The target is a DUF2288 domain-containing protein from Pseudomonadota.

Target sequence: MTNNNKLQPREPEDIRSRLLKERGPIDYLEVQKFFAKGVILVVDAQLDLVDVAEKVHADDTACIEEWINDKLVIRAHDEHAKKWLDNNSRFEAVTMMPWVLVQEINQDNDEKTQ

Starting antibody Fv, with heavy and light chains each numbered sequentially: VH: QVQLVQSGAEVKKPGASVKVSCKASGYISTYSSIHWVRQAPGQRLEWMGWIYLNSGATRYSQKFQDRVTITRDTSTTTAYMELSSLRSEDTAVYYCALYYSSPDDDLINIWGQGTMVTVSS VL: DIVMTQSPDSLAVSLGERATINCKSSQSLEYAGLGMNFLAWYQQKPGQPPNLLIYWASERASGVPDRFSGSGSGTDFTLTISSLQAEDVAVYYCHQPVTKRWTFGGGTKVEIK

Co-folded model of the target and the binder:
Amino acid sequence: MTNNNKLQPREPEDIRSRLLKERGPIDYLEVQKFFAKGVILVVDAQLDLVDVAEKVHADDTACIEEWINDKLVIRAHDEHAKKWLDNNSRFEAVTMMPWVLVQEINQDNDEKTQ
Amino acid sequence: QVQLVQSGAEVKKPGASVKVSCKASGYISTYSSIHWVRQAPGQRLEWMGWIYLNSGATRYSQKFQDRVTITRDTSTTTAYMELSSLRSEDTAVYYCALYYSSPDDDLINIWGQGTMVTVSS
Amino acid sequence: DIVMTQSPDSLAVSLGERATINCKSSQSLEYAGLGMNFLAWYQQKPGQPPNLLIYWASERASGVPDRFSGSGSGTDFTLTISSLQAEDVAVYYCHQPVTKRWTFGGGTKVEIK
């Protein structure tokens, strides 16, 4: 039985609260820097960005691997970068070392072409 | 440049406790994790546990979990490691280490200078 | 915990010659199948803390000479010193931070032959 009540202090300093505060827009130049380092993970709109970051923090690699297999979490590649430039894409991001988790900000249901 | 500065050497008797401090000198994020690692003379590096400076969350090595307590003071950006019920085999150098990656820098991995703890009668 | 096994325990190499150190892990160090291997190499000289040489299996840390290189993936990794210098006499450790429960290899002492 794992009991998170051992984590202290929990307000507002627990990991989820921190991730919620740090979630925010990231500009294109920062995305380019992180992409060049190979540390961008593109998170499908079906998933909550903070939920994914929590799993990374918890070392739940089995859960992350399932999402990768389902194409819901993808390590960014050149086709992503080209699309982002062509579309002047904007992003919401959360950092969980070494990864930068991103979701594109848009009103369209185009996430599957990311 | 960020440095981790540890408290000075300690000589202790068996059964006592020791508390080693590790203060970040310079600019670091409270989102950093501090790890504690020890090295007995001539032996390998041995991980003891870590603390997340922001929340105070900890994880301990199974070997040490009954005797080690890792804490922090966010106002001074300092982590502490306390080892109780000392034995002669606890004679070692105790290190703190920071592990952090940032968007503008390569991986940041910084070790304190080490704290020699000697346990003898 | 992930067990890290280094070989050899000690190595004597003539100046200017190649030194090779191997590290094997009990589990893959590739994070979640993403192609990034969380394996680090450290150099430690007497009386000093460990000094980072290589991270992510093959990336050279800032200020580390080109003669140090890392390779490998999954469970098998290698540190190579292409032309040993006198200042390279030290103990070398592999390290996995793939989880927050760090583990280290047993070390390889490198000496001048």

Every structure and binding outcome we discuss is a computed prediction, with no experimental measurement behind it.

## Trial 1: Three loops at once

We begin with heavy Ser101Pro, light Tyr31Ile and light Thr99Pro. The serine rests against target Met97, the tyrosine against target Thr61 and Trp99, and the threonine grazes target Asp59.

The variant is predicted to bind more weakly. It has no reliable placement on the target, so we cannot single out a cause. Our template, the best design so far, remains the starting antibody.

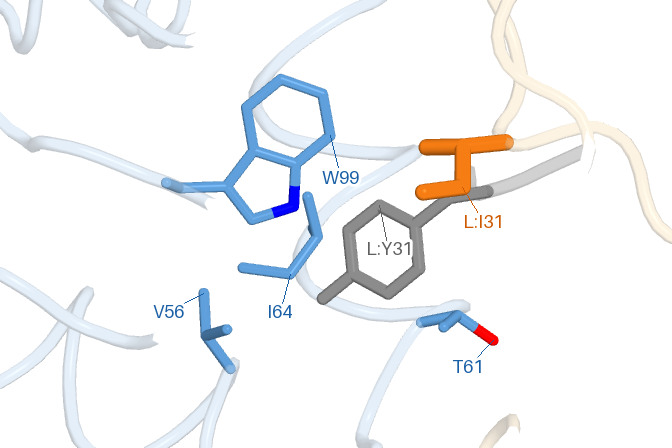
Light Tyr31Ile is overlaid on the earlier pose, with the old side chain gray, the new one orange, and target Val56, Thr61, Ile64 and Trp99 blue. Dashes in these pictures mark polar contacts in a single prediction; the text counts only contacts that most of the models share.

## Trial 2: Charge to ring

Heavy Asp104Trp replaces an aspartate that forms a salt bridge with target Lys33.

Predicted binding is about the same, and the template stands. The antibody shifts, laying the tryptophan against target Phe34 and Thr95. Perhaps that packing offsets the missing charge pair.

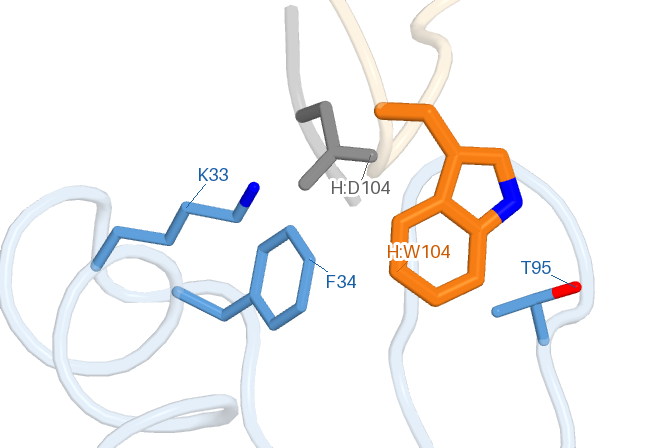
Heavy Asp104Trp appears in the new pose with target Lys33, Phe34 and Thr95.

## Trial 3: Light position 31

Now take light Tyr31His alone, changing the ring that lies against target Thr61 and Trp99.

We get weaker predicted binding and leave the mutation behind. No dependable pose emerges, but histidine, being smaller and more polar, may cover this surface poorly.

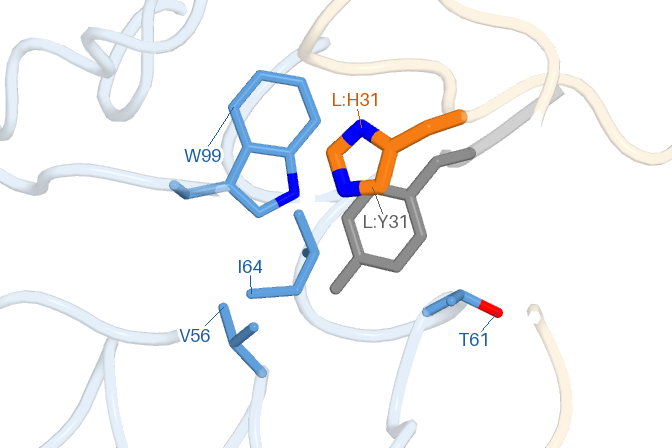
Light Tyr31His is overlaid on the earlier pose near target Thr61 and Trp99.

## Trial 4: Both CDR3 loops

Next come heavy Ser102Lys, heavy Pro103Phe and light Lys100Tyr. The serine makes a backbone hydrogen bond with target Lys37, and the proline touches target Phe34. The lysine hydrogen-bonds to the backbone of target His57 and pairs with target Asp59.

This combination is predicted to bind more weakly and is dropped. Removing the salt bridge could matter, as could freeing the proline's turn, but the pose is too uncertain to tell.

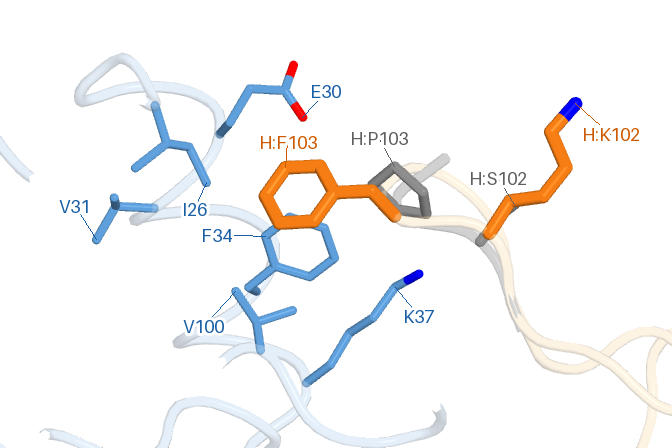
Heavy Pro103Phe and Ser102Lys are overlaid on the earlier pose near target Glu30, Phe34 and Lys37.

## Trial 5: Heavy position 56

Heavy Gly56Asp adds an acid in CDR-H2, where the glycine has no lasting target contact.

The design is predicted to bind more tightly and becomes the template. The aspartate only brushes target Arg10, but the pose moves. Heavy Asn54 gains a backbone hydrogen bond with target Arg18, while light Lys100 bonds to the backbone of target Val56 and presses against target Asp59. The benefit may therefore be largely indirect.

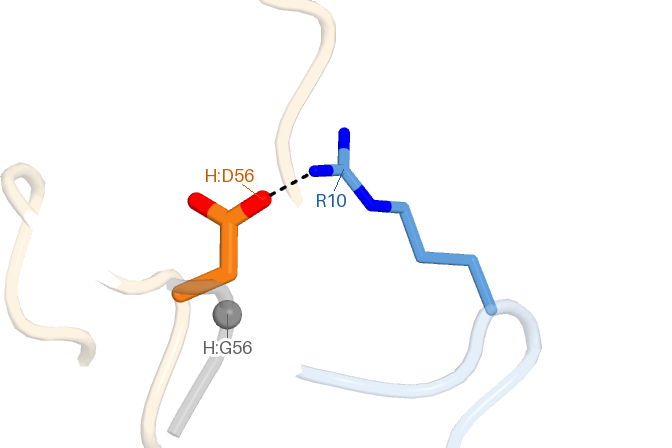
Heavy Gly56Asp appears in the new pose with target Arg10.

## Trial 6: Ring to serine

Light Phe38Ser removes a ring that sits against target Pro98 and Trp99.

The result is predicted to bind far more weakly, so phenylalanine stays. We have no trustworthy pose, though serine is probably too small and polar for this hydrophobic patch.

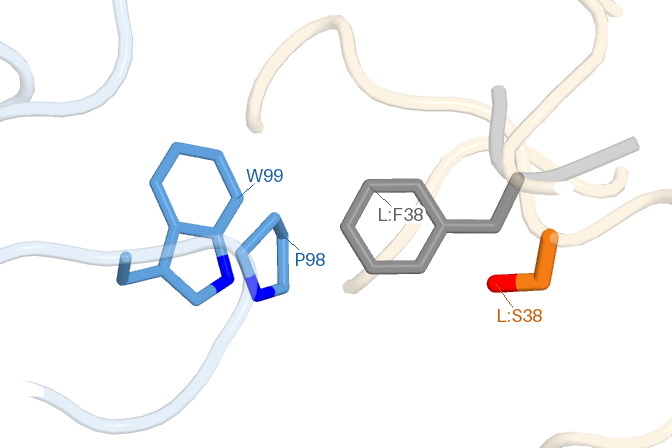
Light Phe38Ser is shown with target Pro98 and Trp99.

## Trial 7: Serine to ring

Heavy Ser33Tyr enlarges a CDR-H1 residue that makes no consistent contact with the target.

Predicted binding tightens, and we carry the tyrosine forward. It hydrogen-bonds to target His57 and packs against both that residue and target Met96, although light Leu34 loses target Leu41. The ring seems to span a gap that serine cannot.

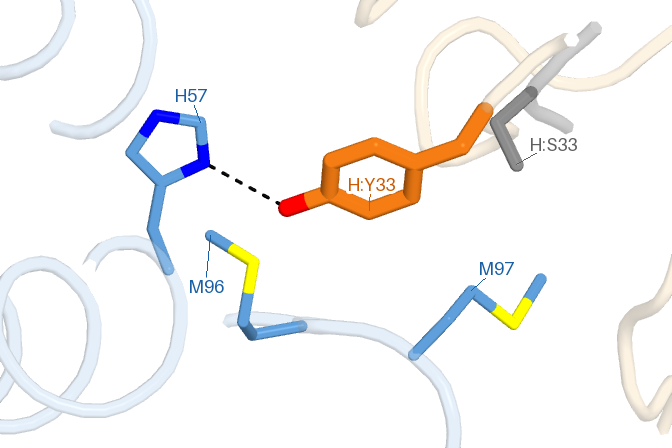
Heavy Ser33Tyr is shown with target His57, Met96 and Met97.

## Trial 8: Heavy position 54

Consider heavy Asn54Gly. The asparagine leans on target Arg18 and also holds it through a backbone hydrogen bond.

Predicted binding hardly changes, so we keep the template. The backbone bond survives, while heavy Tyr31 and Tyr100 lose touch with target Met97. The asparagine side chain appears dispensable.

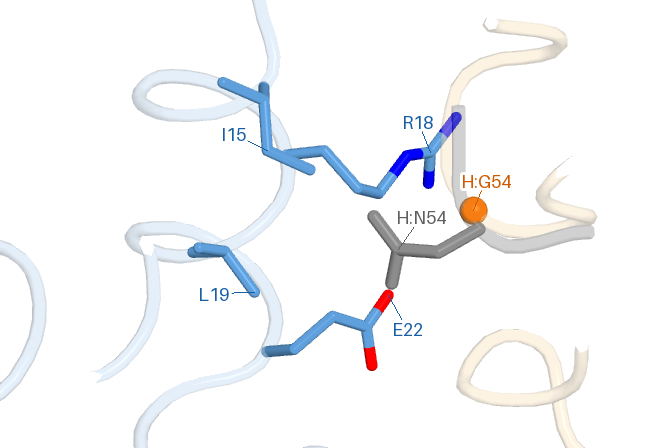
Heavy Asn54Gly is shown with target Ile15, Arg18, Leu19 and Glu22.

## Trial 9: Adding a hydroxyl

Light Phe38Tyr adds a hydroxyl to the ring facing target Pro98 and Trp99.

This variant is predicted to bind much more weakly and is set aside. The ring keeps target Pro98 but loses Trp99. Elsewhere, heavy Asp104 loses its salt bridge to target Lys33, and light Tyr31 leaves target Thr61. Taken with the serine result, this suggests a snug site that needs a nonpolar side chain.

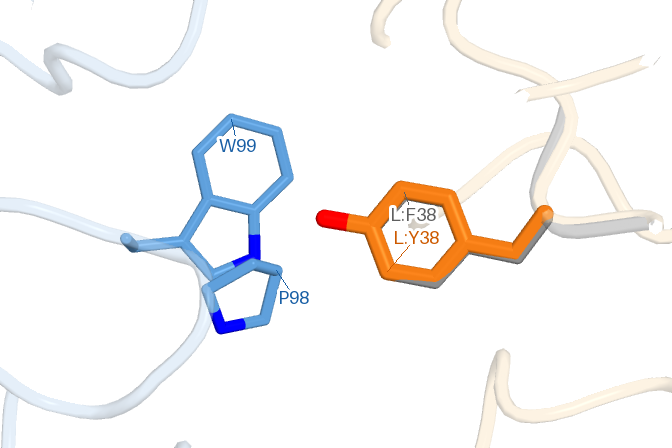
Light Phe38Tyr is shown with target Pro98 and Trp99.

## Trial 10: Exchanging bulky residues

Here we combine heavy Tyr100His, light Leu34Tyr and light Phe38Leu. The tyrosine touches target Met97, and the phenylalanine target Pro98 and Trp99. The leucine nestles among target Ile68, Arg75 and Trp99, with a backbone hydrogen bond to that arginine.

Together they weaken predicted binding, leaving the template unchanged. Heavy His100 only skims target Met97 and Pro98, light Tyr34 trades the leucine's contacts for target Ile74, and light Leu38 keeps just target Trp99. A poorer hydrophobic fit is plausible, but we cannot divide the blame.

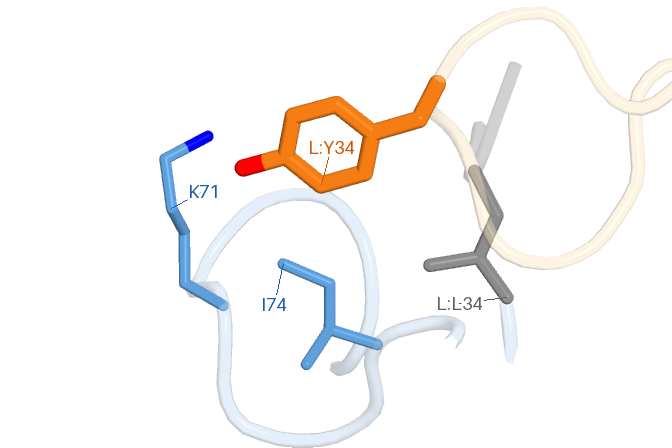
Light Leu34Tyr appears in the new pose with target Lys71 and Ile74.

## Trial 11: Along CDR-H2

Heavy Asn54Gly returns, alongside heavy Ser55Asn and Ala57Asp. The asparagine contacts target Arg18. The serine touches target Ile15 and bonds backbone to backbone with target Glu13, while the alanine grazes target Pro12 and His57.

The variant is predicted to bind more tightly, and all three mutations enter the template. Heavy Gly54 keeps the backbone bond to target Arg18. Heavy Asn55 hydrogen-bonds to the backbone of target Glu13 and packs against Glu13 and Arg18, and heavy Asp57 hydrogen-bonds to target His57. Since the glycine alone changes little, the new polar side chains probably contribute, perhaps helped by its flexibility.

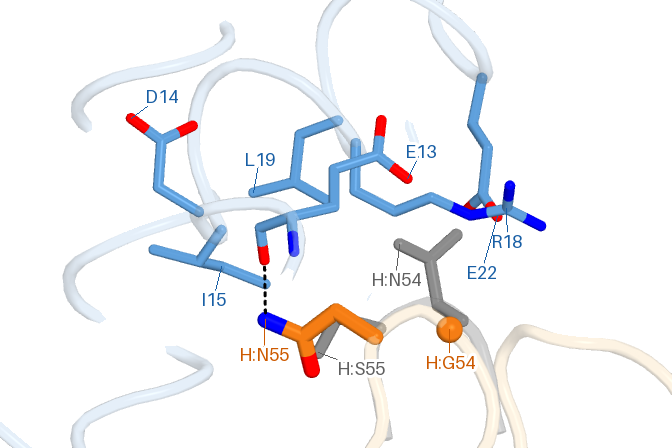
Heavy Ser55Asn and Asn54Gly are shown near target Glu13, Ile15 and Arg18.

## Trial 12: Acid to amide

Heavy Asp106Asn neutralizes a residue in glancing contact with target Lys37.

Binding is predicted to stay about level, and the template holds. Asparagine makes the same marginal contact, suggesting that this charge matters little.

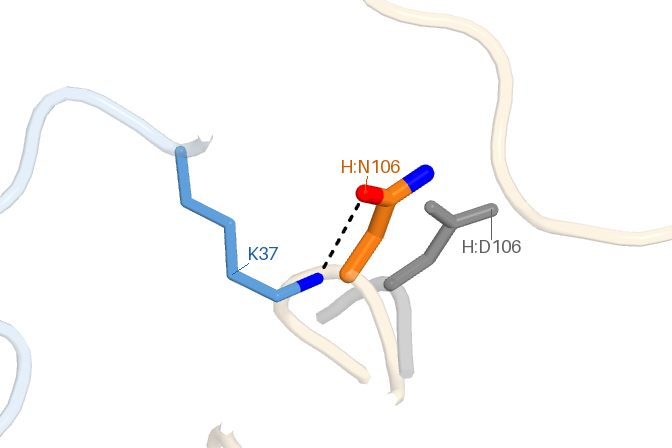
Heavy Asp106Asn is shown with target Lys37.

## Trial 13: Light position 32

Light Ala32Lys puts a long, charged side chain where alanine meets helical target residues Ile64 and Glu65.

The prediction is weaker binding, so we retain alanine. Lysine additionally reaches target Thr61 and Ile68, but look at the cost: light Tyr31 loses target Thr61, light Leu34 loses target Leu41, and heavy Tyr33 loses target Met96. Its bulk may displace more useful contacts.

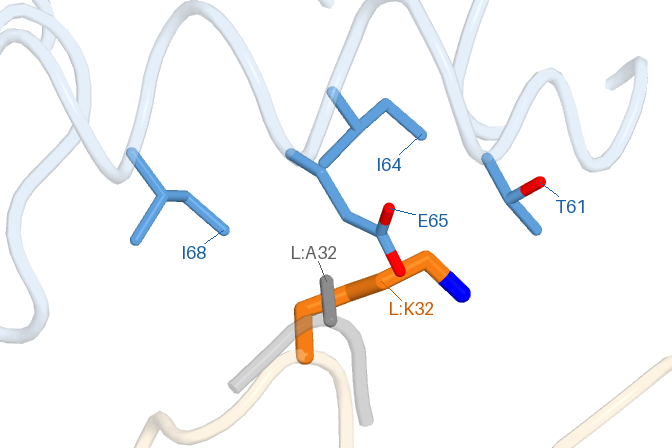
Light Ala32Lys is shown with target Thr61, Ile64, Glu65 and Ile68.

## Trial 14: An acid in CDR-L2

Light Ser58Asp changes a serine with no persistent target contact.

We see essentially no change in predicted binding and do not adopt it. The aspartate finds no steady partner either, presumably because it lies too far away.

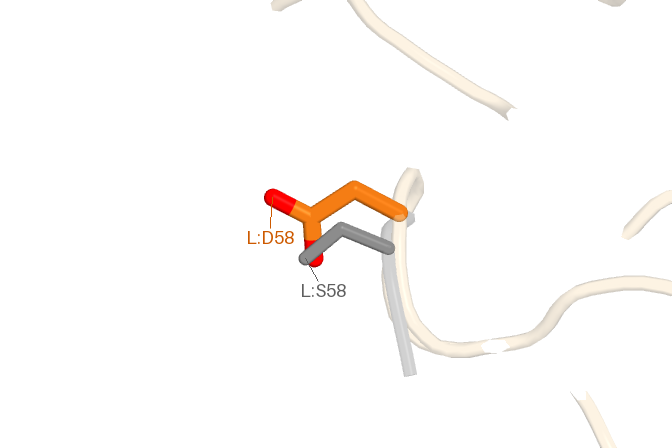
Light Ser58Asp is shown with no target residue near enough to draw.

## Trial 15: Across both chains

Now we try heavy Tyr52Glu, light Met36Ile and light Lys100Arg. The tyrosine touches target Ile15 and His57, and the methionine target Arg75 and Trp99. The lysine bonds to the backbones of target Val56 and His57 and pairs with target Asp59.

Predicted binding is far weaker, and we discard the set. In a shifted pose, the glutamate pairs with target Arg18 and bonds to target His57, while the isoleucine keeps the methionine's partners. The arginine retains the salt bridge but loses target Val56, and heavy Tyr33 loses target His57 and Met96. Disruption around that histidine may outweigh the new bonds, though no mutation is isolated.

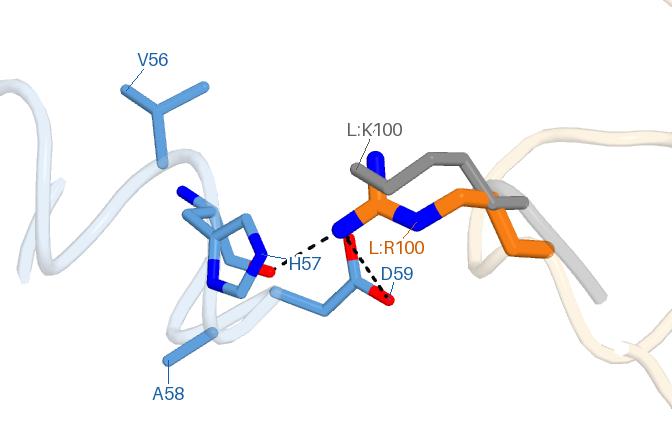
Light Lys100Arg is shown with target Val56, His57, Ala58 and Asp59.

## Trial 16: Revisiting light position 31

How does light Tyr31His fare on the current template? The tyrosine still lies against target Thr61 and Trp99.

This time the variant is predicted to bind far more weakly, and tyrosine stays. Histidine holds target Trp99 but loses Thr61, and light Ala32 loses target Glu65. Tyrosine's longer reach apparently helps seat this loop against the helix.

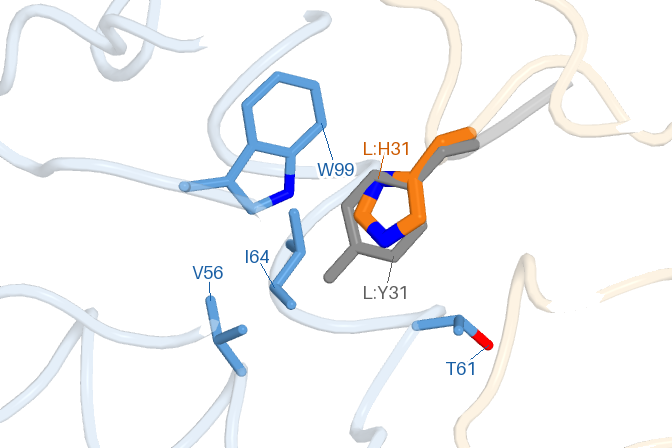
Light Tyr31His is shown with target Val56, Thr61, Ile64 and Trp99.

## Trial 17: Ring to leucine

Heavy Tyr52Leu swaps the ring touching target Ile15 and His57 for a branched side chain.

It is predicted to bind more weakly, and the template is unchanged. Leucine scarcely reaches either partner, and heavy Tyr31 and Tyr100 lose target Met97, although heavy Asp56 gains target Pro12. The ring's size and shape seem to matter beyond hydrophobicity alone.

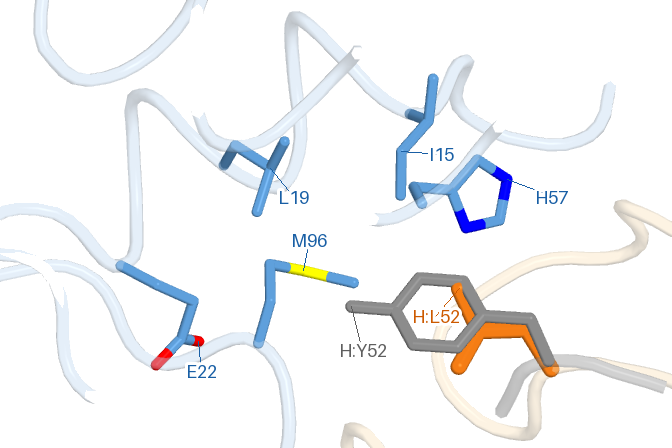
Heavy Tyr52Leu is shown near target Ile15, His57 and Met96.

## What the predictions favor

Our best design comes from trial 11 and carries heavy Ser33Tyr, Asn54Gly, Ser55Asn, Gly56Asp and Ala57Asp. It is predicted to bind far more tightly than the start, with moderate confidence in the modelled interface.

Final sequence: VH: QVQLVQSGAEVKKPGASVKVSCKASGYISTYSYIHWVRQAPGQRLEWMGWIYLGNDDTRYSQKFQDRVTITRDTSTTTAYMELSSLRSEDTAVYYCALYYSSPDDDLINIWGQGTMVTVSS VL: DIVMTQSPDSLAVSLGERATINCKSSQSLEYAGLGMNFLAWYQQKPGQPPNLLIYWASERASGVPDRFSGSGSGTDFTLTISSLQAEDVAVYYCHQPVTKRWTFGGGTKVEIK

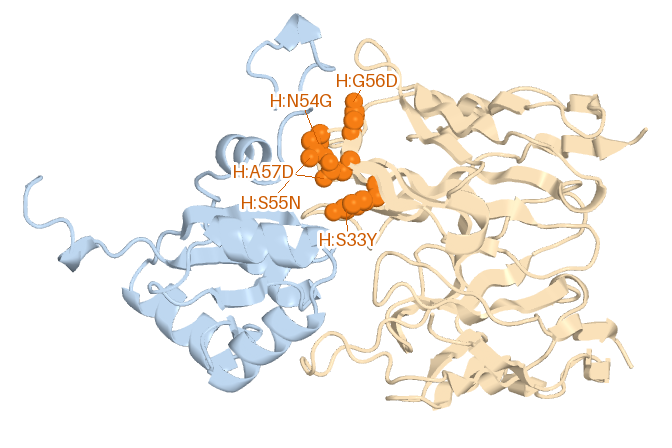
The final complex shows the target in pale blue and the antibody in pale orange, with mutated side chains as orange spheres.

So what does this target want? On the light chain, the predictions favor closely fitted packing around target Pro98, Trp99 and the nearby helix: tyrosine at 31, a small residue at 32 and phenylalanine at 38. Light Leu34 and Met36 complete that patch, and light Lys100 pairs with target Asp59, though none of these three is tested alone.

On the heavy chain, they favor tyrosines at 33 and 52 around target His57. They also favor Asp56 and, as a group, Gly54, Asn55 and Asp57, which hydrogen-bond to target Arg18, Glu13 and His57. Heavy positions 104 and 106 seem more forgiving, since each can give up its charge.

The changes to avoid are shortening light Tyr31 or heavy Tyr52, making light Phe38 polar, and crowding light Ala32. In these predictions, a new contact has to be weighed against the ones it displaces.